# Nanobody design against the lactose-specific EIIA component

Where a helical surface mixes exposed hydrocarbon with acidic and polar side chains, a binder must cover the greasy parts while compensating any polar groups it cuts off from water. That was the problem for a nanobody directed at the lactose-specific EIIA component of the phosphotransferase system (PTS) from Enterococcaceae. All structures and binding effects described here were computed, and none was observed in an experiment.

Target: MSIEEISFNLISLGGESFSVMMEALDYSEKGDIKKQQELMNEAEKLMNKAHNFQTKLLTNEAQGNKNEINVLLIHAQDTLMNTILAATLIKKMCRMNERLLKLEGEE

Starting nanobody: QVQLVETGGGLVQPGGSLRLSCTASGFTSKIHTATWYRQAPGKQRELVAVIIILLGSINYTDSVRGRFTISRDNTKNMVYLQMNSLKPEDTAVYYCNVNNSDSWGQGTQVTVSS

Predicted starting complex, target first:
Amino acid sequence: MSIEEISFNLISLGGESFSVMMEALDYSEKGDIKKQQELMNEAEKLMNKAHNFQTKLLTNEAQGNKNEINVLLIHAQDTLMNTILAATLIKKMCRMNERLLKLEGEE
Amino acid sequence: QVQLVETGGGLVQPGGSLRLSCTASGFTSKIHTATWYRQAPGKQRELVAVIIILLGSINYTDSVRGRFTISRDNTKNMVYLQMNSLKPEDTAVYYCNVNNSDSWGQGTQVTVSS
């Protein structure tokens, strides 16, 4: 599997995971916790697939092969890192929304 | 279930242009990610272009960069591939995919012959 092919899969899977998590956050804001959880689970599955491709890069370097660095690979890494950061932040935001909704329902 | 219909293929001379369209239906989410693939006879399906809408990310394989443009219609569930400066090696069946679904359409044949 070429570096270009790995890079495209990282971008596509990481980008879709990011987009699904943003949609989950939208449902969290509306109080639809079931849909929010379904979408966060979907995003996690997409991230796991992306990690499989990232592992192929690490395996190549551990075997003494060097991966060629190009703009597409760099973009793939930044896409993956942005998605990992988004996962952490969106999970916290969803928990905050749940607390806010509980407080609003006490009226 | 996601349903994908590709159109716009045809026979064209080298240097010519075609615009492919992809209509996506049967899902509840908006289009987040759109990808074009192509498959030449006897070859594996290969990635051509990807767009990630919320990240504003557009990427192409080296073989098509500068010649092909992926885009979408914000008001419709449609994705496009504008193909310029076509070469015989671009001859393939072209497939779209949306949101990394497991569903595939029939594809649209592009034939570039001198």

Residues are numbered sequentially along each chain, without an antibody numbering scheme. Initially, the nanobody's CDR1 faced target E16 and E23, its CDR2 stretched across target F8, I11, G15, F18 and H75, and its CDR3 met target S12 and E16. Each round edited the best nanobody so far, called the template, which stayed in place unless a variant outscored it.

## The helix around target G15 and E16

Round 1 combined I52P and L54V in CDR2 and scored below the template. Binder I52 had rested against target I11 and G15, which proline only grazed. Valine at 54 kept target F18 and S19 but fell short of M22. Both edits reduced nonpolar coverage, so either could have been responsible.

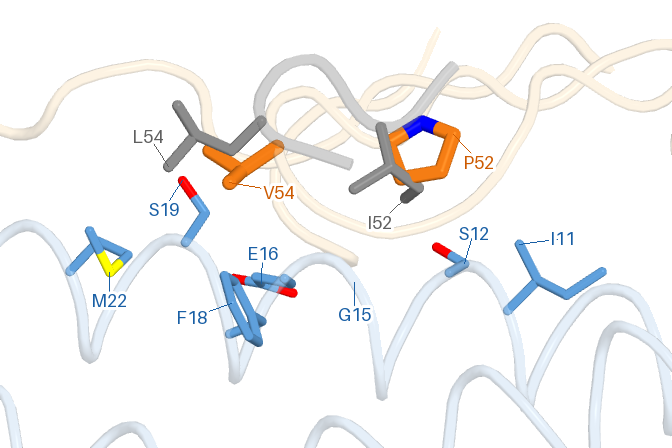
I52P and L54V near target I11, G15, F18 and M22, with old side chains in gray, new ones in orange and target residues in blue. In every panel, a dashed line is a polar contact in that particular model; the description keeps to bonds found in a majority of the models.

In round 2, T33V in CDR1 scored level with the template. Valine gave up threonine's hydrogen bond to target E16 but lay against both E16 and S12, while binder N100 gained a bond to E16. The threonine hydroxyl appeared dispensable.

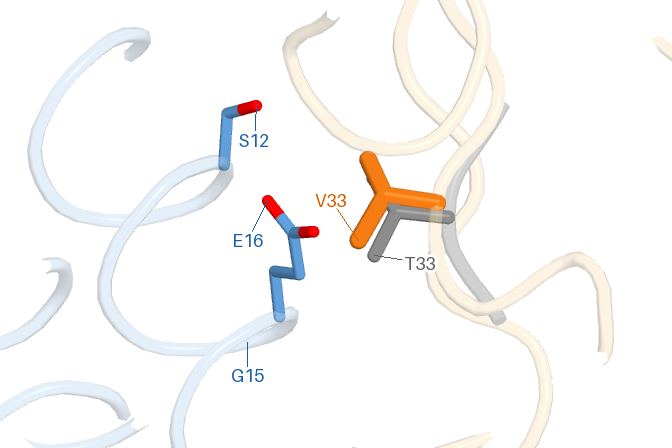
T33V beside target S12 and E16.

Round 3 tried I52E, which scored far below the template. No reliable binding arrangement was predicted, leaving no contacts to compare. Placing a carboxylate against the uncharged target I11 and G15, close to acidic E16, was probably costly.

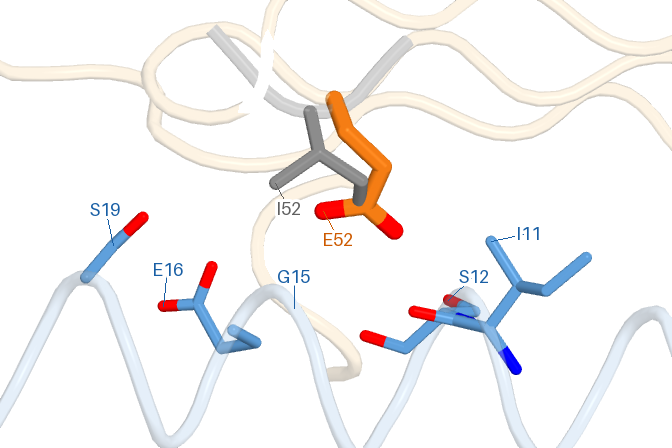
I52E with target I11, G15 and E16.

With I52A, round 4 scored below the template. Alanine scarcely reached target I11 and G15, and CDR1 lost its hydrogen bonds to target E23. Glycine leaves an open spot on a helix, and a methyl group seemed too small to fill the one at G15.

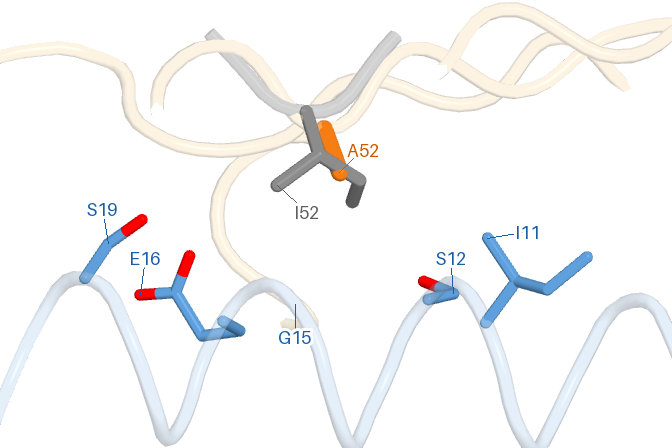
I52A facing target I11 and G15.

## The acidic patch and the edge at target H75

Round 5 paired S29R in CDR1 with N59W in CDR2 and scored far below the template. Serine had hydrogen-bonded to target E23, while asparagine had touched target L72 and bonded to H75. The variant could not be placed on the target with confidence. Either larger side chain might have crowded the interface.

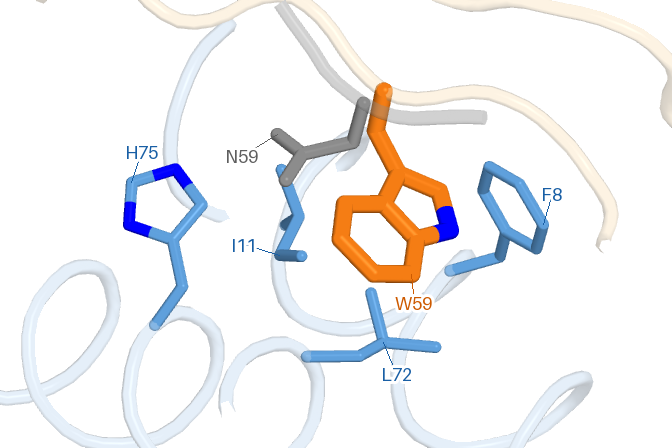
N59W near target F8, L72 and H75.

The CDR1 edit H32R scored above the template in round 6. Histidine had hydrogen-bonded to target E16 and E23. Arginine formed salt bridges with both and kept the contacts with E16, S19 and V20. A long, positively charged side chain evidently suited the space between these glutamates, and R32 entered the template.

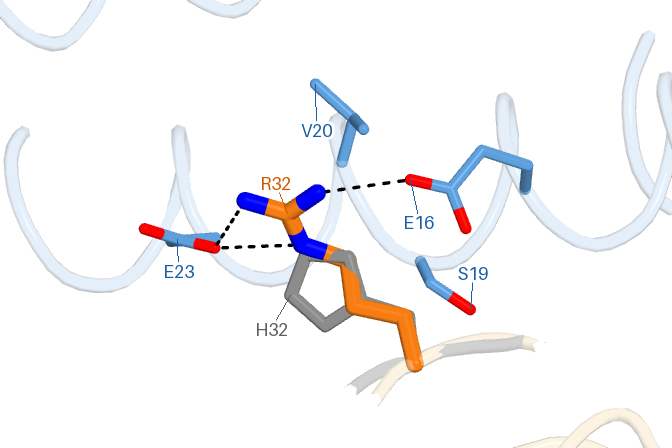
H32R among target E16, S19, V20 and E23.

## The central helix face, from target F8 to E23

Round 7 introduced T33N in CDR1 and V50M in CDR2, and the pair scored about even with the template. Asparagine preserved the hydrogen bond to target E16. Methionine added target I11 to valine's contacts with F8 and S12, but binder I52 lost I11, so coverage may simply have changed hands.

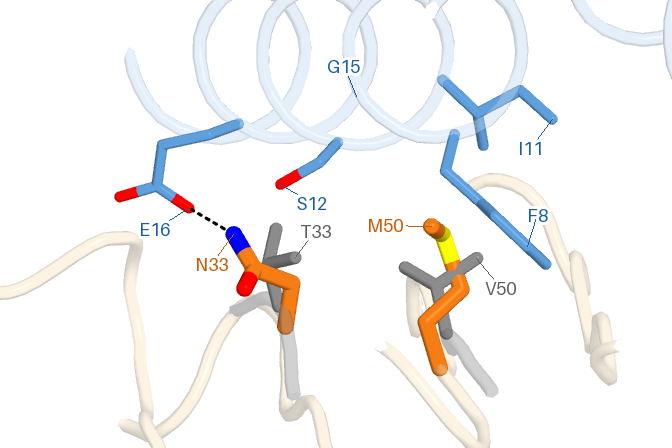
T33N and V50M with target F8, I11, S12 and E16.

In round 8, K30P in CDR1 and I52V scored much the same as the template. Proline touched target E23, where lysine had made no lasting contact with the target. Valine held on to target I11 and G15, suggesting that a slightly smaller branched side chain could still cover this spot.

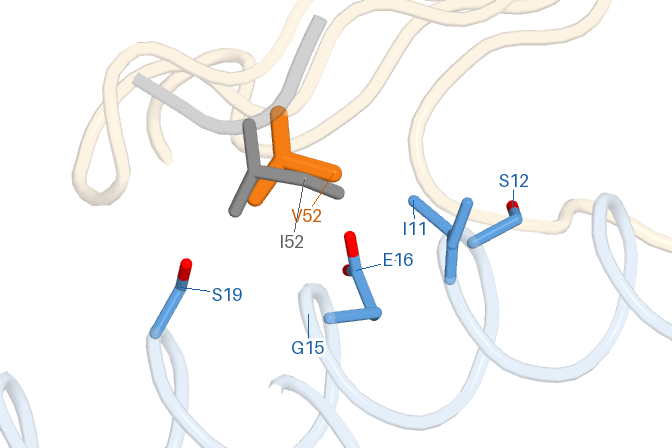
I52V against target I11 and G15.

R32Y and L54F together scored below the template in round 9. Tyrosine covered arginine's footprint and hydrogen-bonded to target E23, but the salt bridges to E16 and E23 were gone. Phenylalanine at 54 contacted target F18, S19 and M22. Loss of the positive charge was a plausible cause, although the edits were not separated.

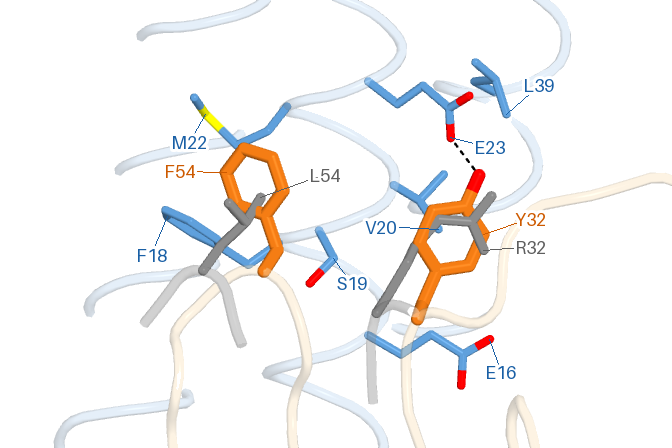
R32Y and L54F along target E16, F18, S19, M22 and E23.

Round 10 made the CDR2 edit L55Y and scored on a par with the template. Tyrosine leaned on target F18 as leucine had, and its ring and hydroxyl found no new partner.

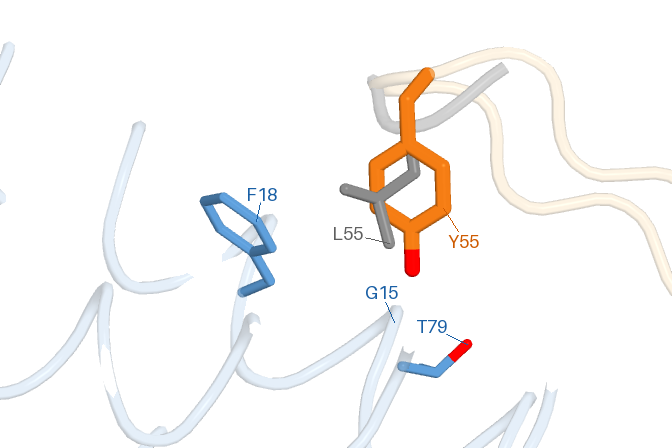
L55Y beside target F18.

Round 11, with V50W and S57N in CDR2, scored far below the template. Tryptophan kept target F8 and reached I11 and L72 but left S12. Asparagine retained serine's hydrogen bond to target H75. Nearby, binder N59 lost target L72 and H75, and binder T61 lost F8. The bulky indole may have displaced these neighbors, though S57N could have contributed.

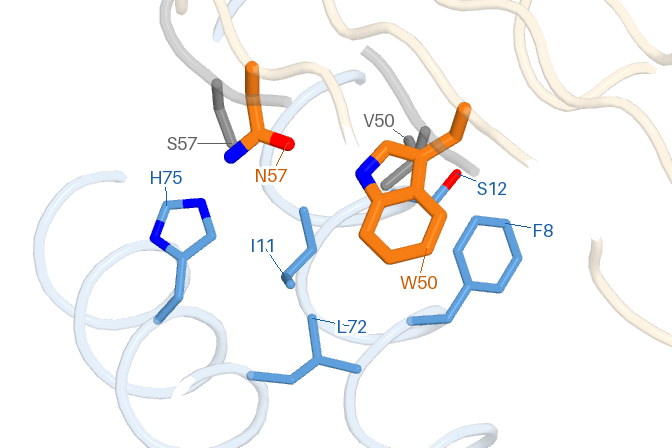
V50W and S57N with target F8, I11, S12, L72 and H75.

In round 12, I52G scored far below the template, and modelling yielded no dependable complex. Glycine removed the side chain that had covered target I11 and G15 and may also have loosened CDR2. This fitted the earlier signs that position 52 needed some nonpolar bulk.

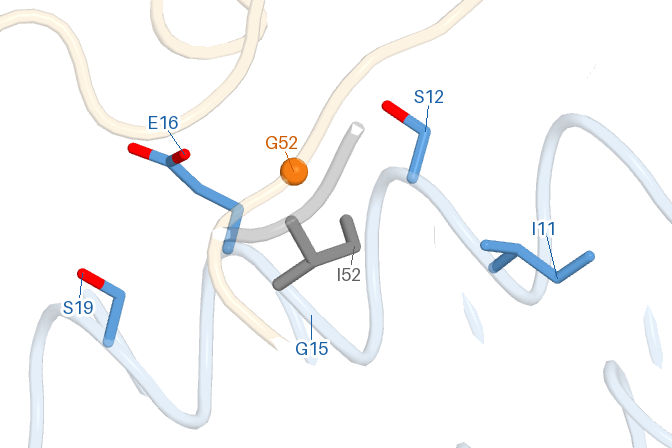
I52G opposite target I11 and G15.

Round 13 brought T33V together with V50H and scored above the template. Valine again traded the hydrogen bond to target E16 for contact with S12 and E16. Histidine lay against target F8, I11 and S12 and hydrogen-bonded to S12, plausibly suiting a spot that was partly greasy and partly polar. T33V alone had changed little on an earlier template, which pointed toward H50 without proving it. Both edits were carried forward.

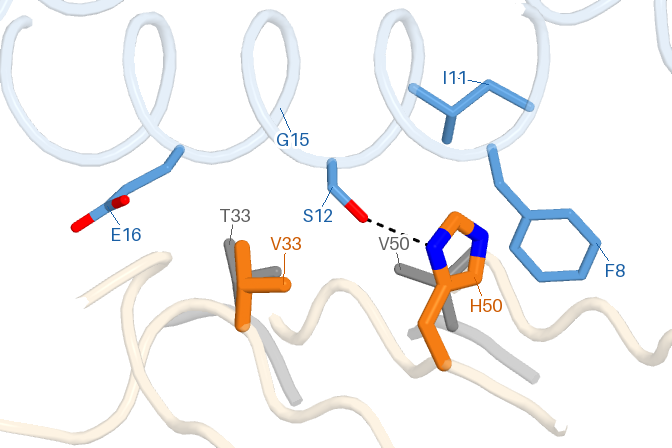
T33V and V50H around target F8, I11, S12 and E16.

## CDR2 and CDR3 around target S12 and H75

Round 14 combined L54V with N100P in CDR3 and scored far below the template. Valine once more lost target M22. Asparagine had hydrogen-bonded to target E16 and the backbone of S12 and had touched L13, whereas proline, which cannot donate a hydrogen bond, only brushed E16. Both losses could have mattered.

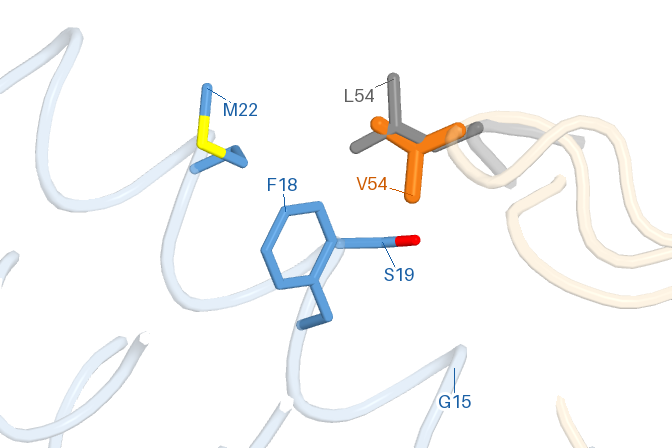
L54V near target F18, S19 and M22.

N59D scored below the template in round 15. Aspartate kept asparagine's contacts with target F8 and L72 and added a hydrogen bond to H75, while binder T61 slipped off F8. The contacts gave no clear explanation, but a charge beside nonpolar residues may have cost more than the bond returned.

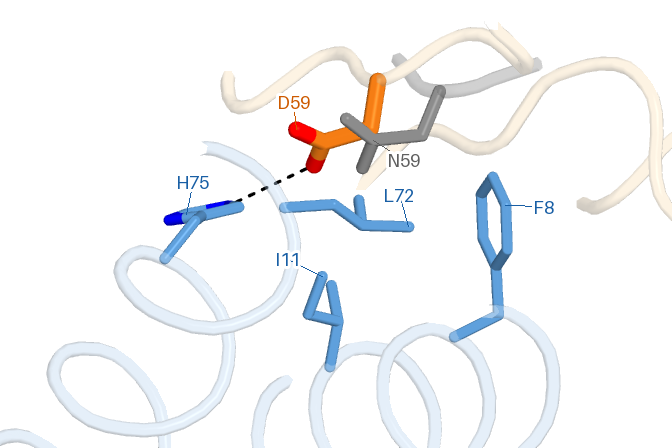
N59D with target F8, L72 and H75.

In round 16, T35L in CDR1 and H50I scored below the template. Position 35 made only glancing contact with target S12 before and after. Isoleucine covered target F8, I11 and S12 as histidine had, but could not hydrogen-bond to S12, and binder N59 lost F8. This was consistent with a preference for histidine at 50, though an effect of L35 was not excluded.

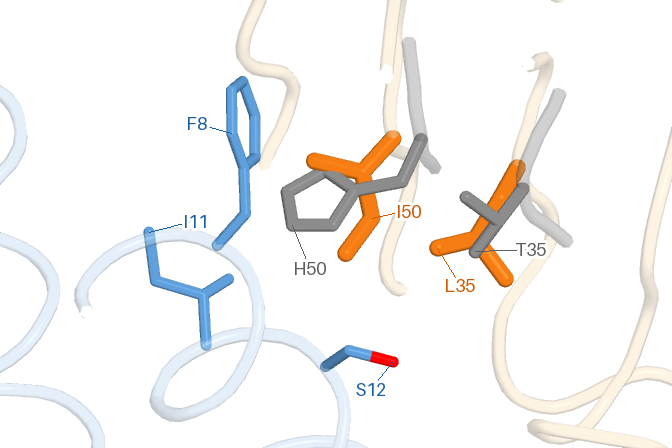
T35L and H50I near target F8, I11 and S12.

Round 17 paired S57D with N100H and scored above the template. Aspartate kept serine's hydrogen bond to target H75 and also lay against that residue. Histidine at 100 hydrogen-bonded to target S12 and E16 and touched L13, much as asparagine had, while adding close packing with E16. Binder H50 lost its own bond to S12. Snugger polar contacts at either site could have explained the gain, and both edits were kept.

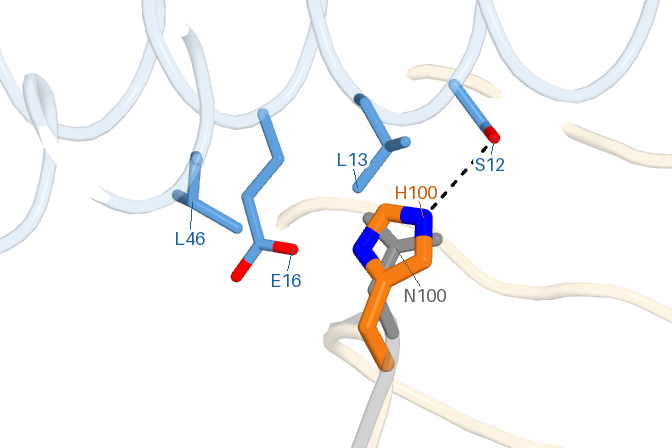
N100H with target S12, L13 and E16.

## The interface as a whole

The best design came from round 17 and carried H32R, T33V, V50H, S57D and N100H. It scored far above the starting nanobody, and its interface was predicted with confidence.

Final nanobody: QVQLVETGGGLVQPGGSLRLSCTASGFTSKIRVATWYRQAPGKQRELVAHIIILLGDINYTDSVRGRFTISRDNTKNMVYLQMNSLKPEDTAVYYCNVNHSDSWGQGTQVTVSS

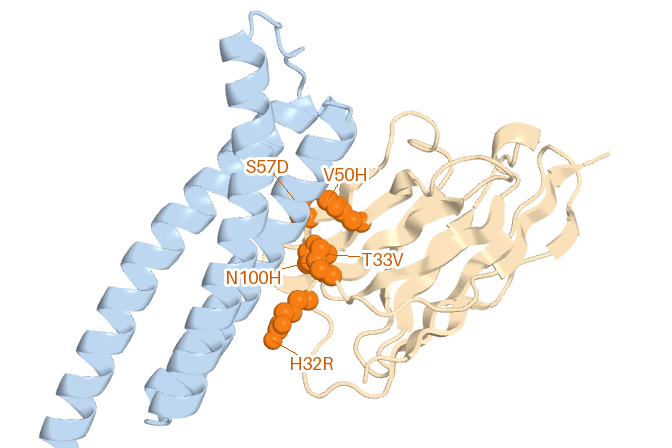
The final complex, with the target in pale blue, the nanobody in pale orange and the side chains that differ from the start as orange spheres.

The predictions favored a positive charge at the acidic patch, where binder R32 ultimately formed salt bridges with target E16, E23 and E42. They also favored a branched nonpolar side chain at binder 52 to cover target I11 and G15: isoleucine, with valine apparently tolerated. Binder L54 and L55 continued this cover over target F18 and M22, and framework L47 and T61 met target F8.

Around target S12 and E16, the favored design used histidines at binder 50 and 100, rings that can both pack and hydrogen-bond. At target H75 it used aspartate at binder 57, beside an uncharged N59. H50, D57 and H100 all arrived in paired edits, so their individual worth remained uncertain. Positions 33 and 55 looked more forgiving.

The predictions argued against glycine, alanine or glutamate at binder 52 and aspartate at 59. With the caution due to paired edits, they also disfavored tryptophan at 50 or 59, proline at 52 or 100, shortening L54 and removing the charge at 32.